# Nanobody mutations at the interface with a Clostridioides helix-turn-helix protein

The target is a helix-turn-helix protein from Clostridioides: MKKNKLSVLREENGLTKTDVAIFLNMTPSGITGIERSTKISLDKAIKLSEIYSVSIYDIFNASREFMEA

The starting nanobody, numbered sequentially like the target, is: QVQLVESGGGLVQAGGSLRLSCAASGRTSDIANTGWFRRAPGKEREFVATIDWSDGSTFYTDSVKGRFTISRDHAKNTVSLQMNSLRPEDTAVYYCAAAVLERTGGRVRLVIYWGQGTRVTVSA

All structures and binding effects here are computed predictions, not experimental results.

## The CDR1 and CDR3 loops

The first design carries p.Thr34Val in CDR1, where the threonine makes no consistent contact with the target. The mutation is expected to enhance affinity, and this design becomes the current lead. Val34 has no steady partner on the target either, so contacts do not explain the gain. Trading a hydroxyl for a methyl may improve the nanobody's own packing.

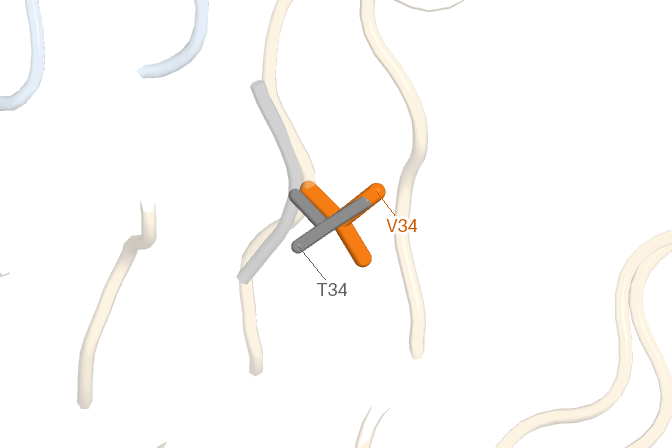
p.Thr34Val, with the old side chain gray and the new one orange; target residues, blue in close-ups, are too distant to appear here. Here and below, any dashes link polar atoms that lie close in one sampled model; the text counts only contacts that most of the models share.

Next come p.Ala97Pro, p.Val108Trp and p.Leu110Val in CDR3. Ala97 grazes target Ile22, Val108 brushes target Glu50 and Ser53, and Leu110 nestles against target Leu15, Phe23 and Ile51. The design is expected to be a much weaker binder than the current lead. No reliable complex emerges. Proline could strain the backbone, tryptophan could crowd the edge, or valine could underfill the hydrophobic patch.

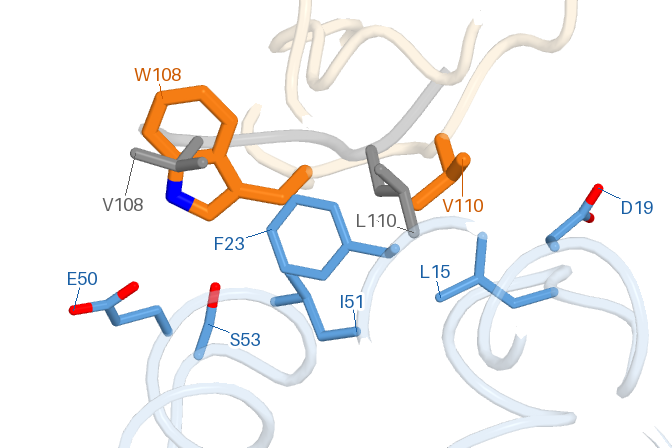
p.Leu110Val and p.Val108Trp near target Leu15, Phe23, Glu50 and Ile51.

A single mutation, p.Leu110Trp, enlarges the side chain facing target Leu15, Phe23 and Ile51. It is expected to reduce affinity sharply. The nanobody can no longer be placed with confidence, probably because the rigid indole is too large for a space that suits leucine.

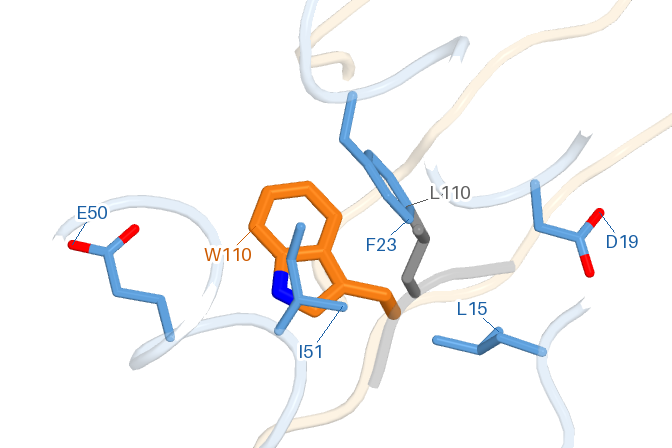
p.Leu110Trp beside target Leu15, Phe23 and Ile51.

## Around target Ile22, Phe23 and Asn25

The next design combines p.Asn33Ile, p.Ser57Leu and p.Arg103Tyr. In the current lead, Asn33 lies against target Ile22 and Phe23 and hydrogen-bonds to the Ile22 backbone, Ser57 skims target Asn25, and Arg103 has no lasting contact. Together they are expected to reduce affinity greatly. There is no trustworthy pose to inspect. Isoleucine cannot make the asparagine's side-chain hydrogen bond, but either companion could also be responsible.

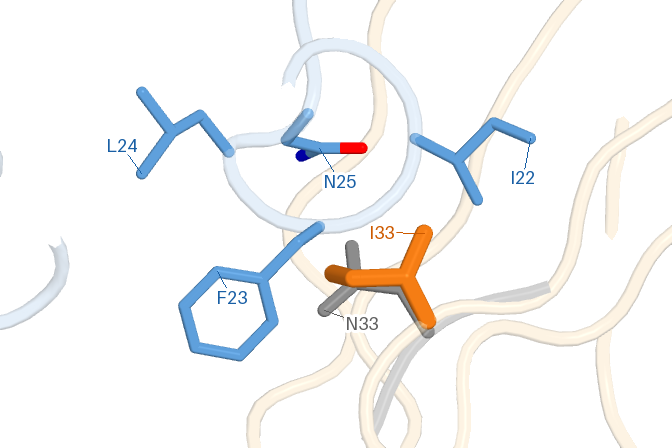
p.Asn33Ile, laid onto the earlier design's pose, near target Ile22, Phe23 and Asn25.

By itself, p.Asn33Gly removes the side chain that meets target Ile22 and Phe23. The result is expected to be a far weaker binder, and its position on the target becomes uncertain. In this background, the interface apparently cannot absorb the lost contacts or the added loop flexibility.

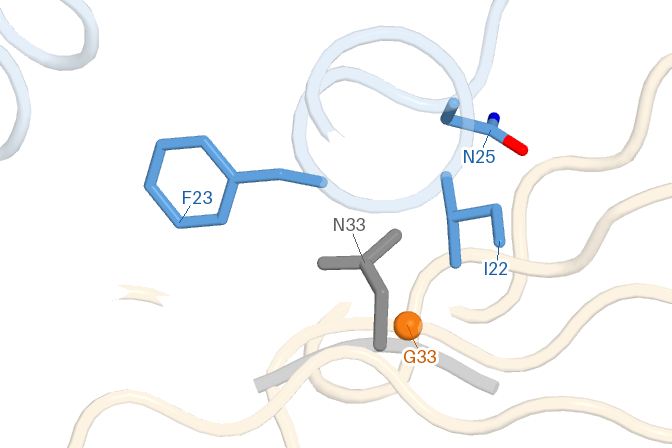
p.Asn33Gly with target Ile22, Phe23 and Asn25.

Another design brings together p.Thr58Ser, p.Phe59Ile and p.Ile112Phe. In CDR2, Thr58 just reaches target Asn25, while Phe59 covers the target loop at Asn25, Met26 and Thr27. In CDR3, Ile112 rests on target Asp19 and Ile22. This set is expected to reduce affinity severely, leaving no dependable binding mode. Losing the flat ring at 59 and adding bulk at 112 are both plausible causes.

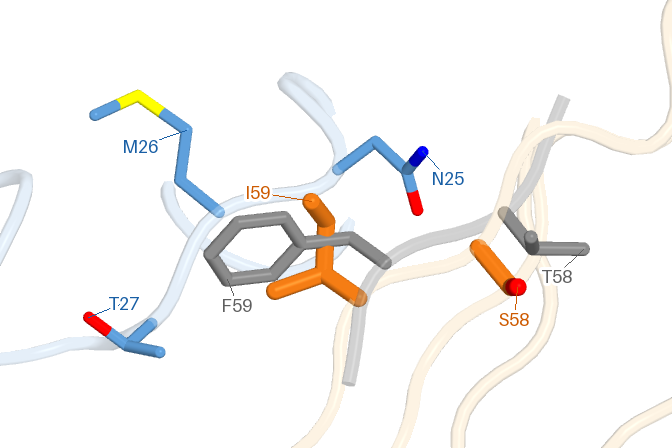
p.Phe59Ile and p.Thr58Ser along target Asn25, Met26 and Thr27.

The pair p.Ser57Phe and p.Ala99Arg enlarges two small residues: Ser57, at the fringe of target Asn25, and Ala99, which sits against target Ile22 and Phe23. A much weaker binder is expected. The model finds no convincing complex. A long, charged arginine probably fits poorly where a methyl meets hydrophobic side chains, though its effect is not isolated.

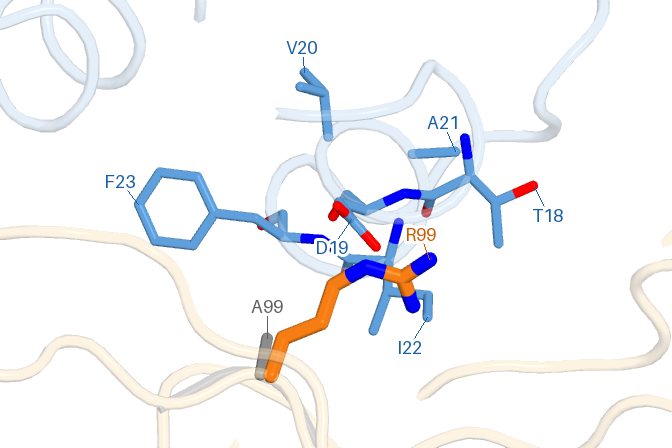
p.Ala99Arg, overlaid on the earlier design's pose, with target Thr18 through Phe23.

In CDR2, p.Asp52Leu and p.Thr58Gln change residues with only glancing contacts: both approach target Asn25, and Asp52 also nears target Lys47. The pair is expected to reduce affinity substantially, and no clear pose remains. Such light contacts do not explain so large a loss; an altered loop shape is one possibility.

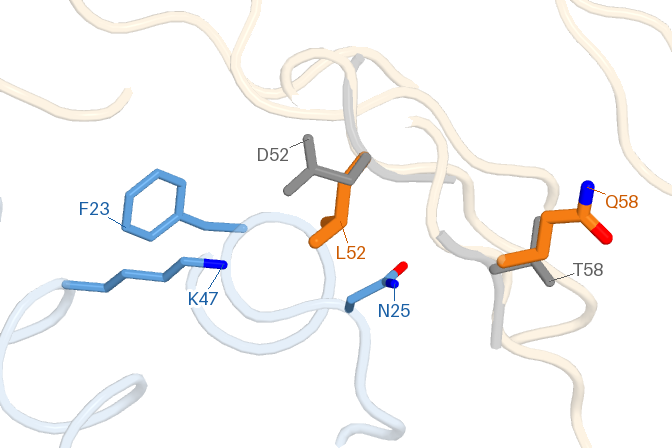
p.Asp52Leu and p.Thr58Gln, placed on the earlier design's pose, near target Phe23, Asn25 and Lys47.

## The rim by target Phe23 and Glu50

The following design carries p.Ala32Asn, p.Asp52Asn and p.Val108Pro. Ala32 leans on target Phe23, Asp52 lightly meets target Asn25 and Lys47, and Val108 skirts target Glu50 and Ser53. Affinity is expected to stay about the same, so the current lead stands. Asn32 and Pro108 keep their predecessors' contacts, and Asn52 still grazes target Asn25. Binder Leu101 now reaches target Glu50, and binder Leu110 target Asp19. These modest changes in size seem to be tolerated together.

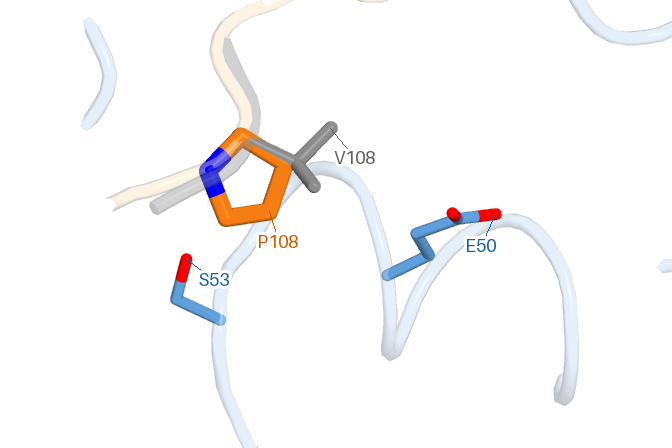
p.Val108Pro next to target Glu50 and Ser53.

With p.Ala32Tyr, an aromatic side chain replaces the methyl touching target Phe23. This design is expected to be a weaker binder. Tyr32 keeps that contact, binder Asn33 adds a hydrogen bond to the target Phe23 backbone, and binder Leu110 reaches target Asp19. The contacts do not account for the loss, although the ring's bulk may carry a cost.

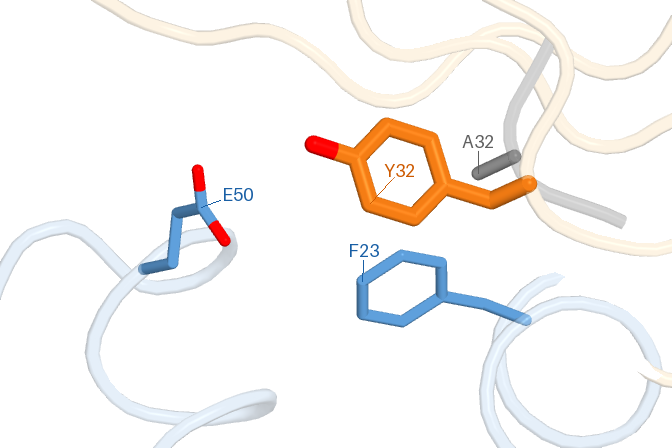
p.Ala32Tyr with target Phe23 and Glu50.

## Along the target helix from Asp19 to the Asn25 loop

Now p.Asn33Gly is paired with p.Ile112Thr. Asn33 supplies packing on target Ile22 and Phe23 and the hydrogen bond to the Ile22 backbone, while Ile112 contacts target Asp19 and Ile22. The combination is expected to enhance affinity, and both mutations join Val34 in the current lead.

Thr112 hydrogen-bonds to target Asp19, while Gly33 hardly reaches target Ile22. Binder Ser57 gains a hydrogen bond to target Asn25, and binder Leu110 meets target Asp19. Binder Phe59 and Trp114 lose their packing on target Asn25 and Ile22, respectively. Since p.Asn33Gly alone is predicted to be damaging, the rescue points to threonine, whose hydroxyl likely suits the carboxylate better than a hydrocarbon does.

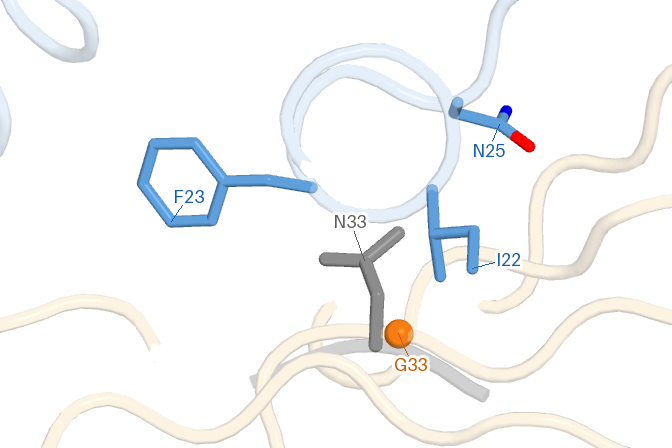
p.Asn33Gly near target Ile22, Phe23 and Asn25.

On this background, p.Leu110Lys replaces the leucine that contacts target Leu15, Asp19, Phe23 and Ile51. It is expected to reduce affinity drastically, and the modelled complex becomes unreliable. Despite the nearby aspartate, burying a charge among hydrophobic side chains is probably too costly.

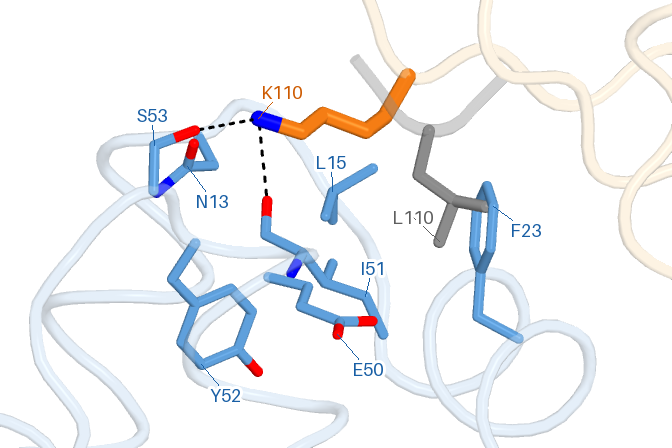
p.Leu110Lys among target Leu15, Phe23, Glu50 and Ile51.

The next set is p.Ser57Arg, p.Leu110Ile and p.Thr112Asn. Ser57 hydrogen-bonds to target Asn25 through both backbone and side chain, Leu110 fills the hydrophobic patch, and Thr112 bonds to target Asp19. This is expected to be a far weaker binder, with no well-defined pose. Isoleucine branches differently from leucine, and asparagine places its polar group differently from threonine, so geometry may matter, but the arginine cannot be ruled out.

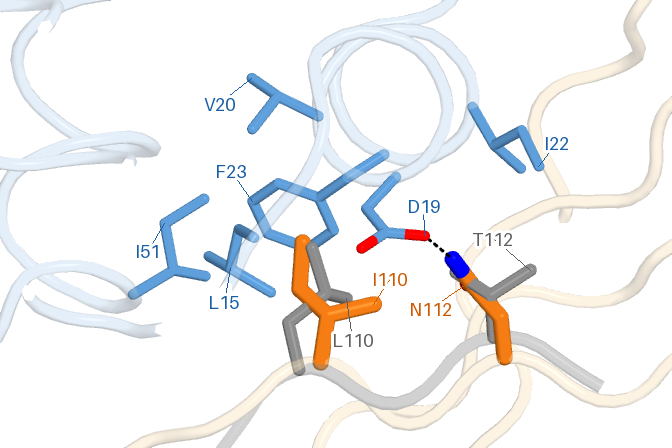
p.Leu110Ile and p.Thr112Asn facing target Leu15, Asp19, Ile22, Phe23 and Ile51.

Another design carries p.Gly35Leu, p.Ser57Asn and p.Thr58Asn. Gly35 in CDR1 lies just within reach of target Ile22, while Ser57 bonds to target Asn25 and Thr58 brushes it. These mutations are expected to reduce affinity heavily. No credible placement results. Leucine may lack room at 35, though the CDR2 mutations could contribute.

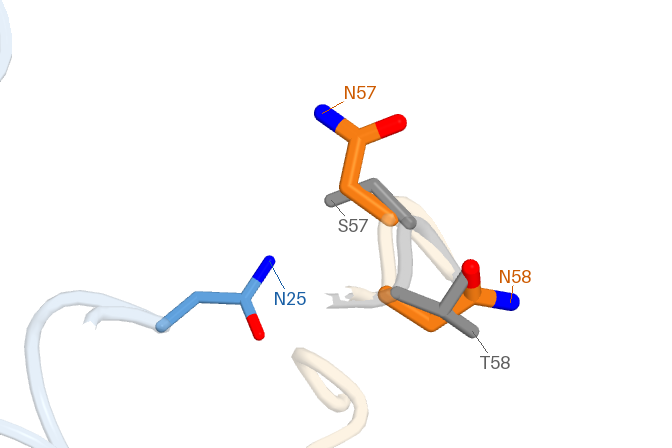
p.Ser57Asn and p.Thr58Asn, superimposed on the earlier design's pose, beside target Asn25.

The mutation p.Ala32Glu puts a charged residue where alanine touches target Phe23. Affinity is expected to be essentially unchanged, and the current lead keeps its alanine. Glu32 still lies against the ring, perhaps using its methylenes while the carboxylate points into solvent.

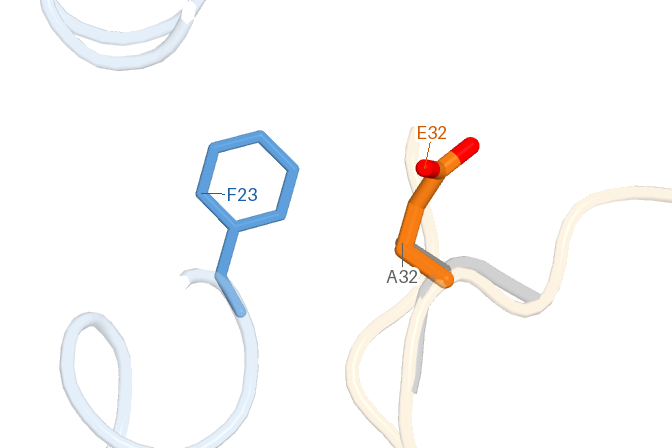
p.Ala32Glu beside target Phe23.

Next, p.Gly33Asn, p.Ser57His and p.Leu101Val alter all three CDRs. Gly33 only skims target Ile22, Ser57 hydrogen-bonds to target Asn25, and Leu101 rests on target Phe23. The design is expected to be a stronger binder and becomes the current lead.

Asn33 again packs against target Ile22 and Phe23, without its earlier hydrogen bond. His57 retains only the backbone bond to target Asn25, and Val101 still meets target Phe23. Restored packing at 33 is a reasonable explanation, but no design separates the three mutations.

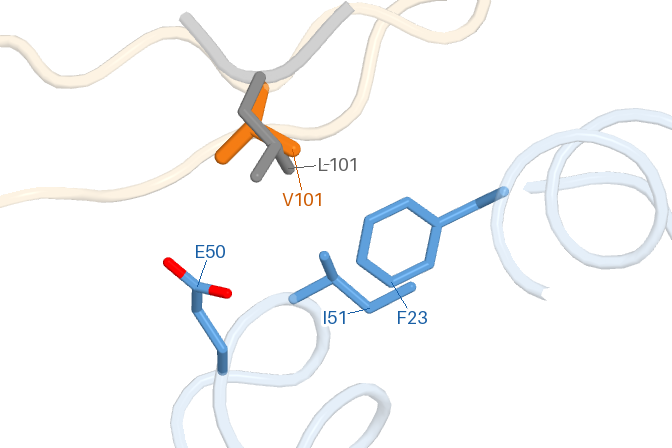
p.Leu101Val near target Phe23, Glu50 and Ile51.

With p.Gly35Glu, a side chain appears where glycine sits close to target Ile22. A far weaker binder is expected, and the model cannot settle on a pose. Glutamate probably crowds the target helix or buries a charge. Crowding would also fit the earlier design containing Leu35.

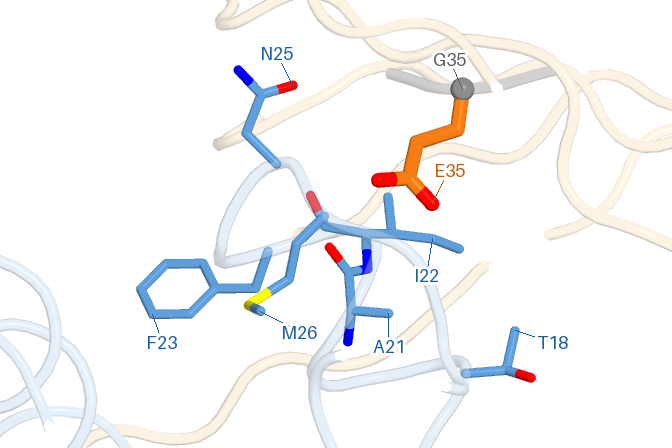
p.Gly35Glu, laid onto the earlier design's pose, near target Thr18, Ala21, Ile22 and Phe23.

The mutation p.Thr112Leu removes the hydroxyl that bonds to target Asp19. It is expected to reduce affinity greatly, with no reliable complex to examine. Leucine cannot replace that bond. Because isoleucine does support a pose in earlier designs, losing the beta branch shared by isoleucine and threonine may matter too.

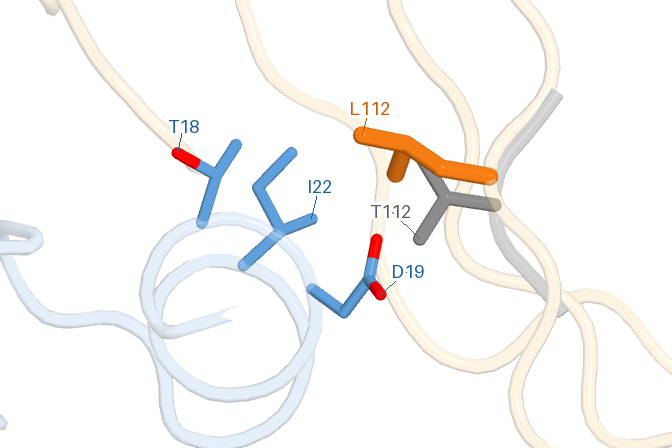
p.Thr112Leu with target Thr18, Asp19 and Ile22.

## The whole interface

The best design overall carries p.Thr34Val, p.Ser57His, p.Leu101Val and p.Ile112Thr relative to the start: QVQLVESGGGLVQAGGSLRLSCAASGRTSDIANVGWFRRAPGKEREFVATIDWSDGHTFYTDSVKGRFTISRDHAKNTVSLQMNSLRPEDTAVYYCAAAVVERTGGRVRLVTYWGQGTRVTVSA

It is expected to be a much stronger binder than the starting nanobody, although its interface is predicted with only moderate confidence.

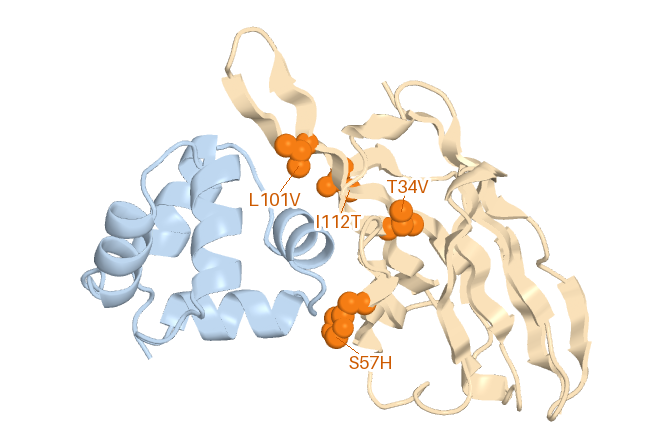
The final complex, with the target pale blue, the binder pale orange and side chains that differ from the start as orange spheres.

The predictions favor a close hydrophobic fit around target Ile22 and Phe23. Binder Leu110 suits the patch formed by target Leu15, Phe23 and Ile51, while small residues at binder positions 35 and 99 appear to leave room for the helix. Binder Asn33 and Val101 add packing, and valine is favored at 34 without a steady target contact.

Around that core, the favored polar pairings are binder Thr112 with target Asp19, binder Thr50 and the His57 backbone with target Asn25, and binder Arg103 in a salt bridge with target Glu50. Binder Phe47 and Phe59 cover the target loop from Asn25 to Pro28, and binder Phe37 and Trp114 meet target Thr18. Of these positions, only 112 is tested alone.

The predictions argue against tryptophan or lysine at binder position 110, leucine at 112, glutamate at 35 and tyrosine at the otherwise tolerant 32. Glycine at 33 is tolerated only alongside Thr112, so the safer predicted choice keeps both the asparagine's packing and the threonine's hydrogen bond.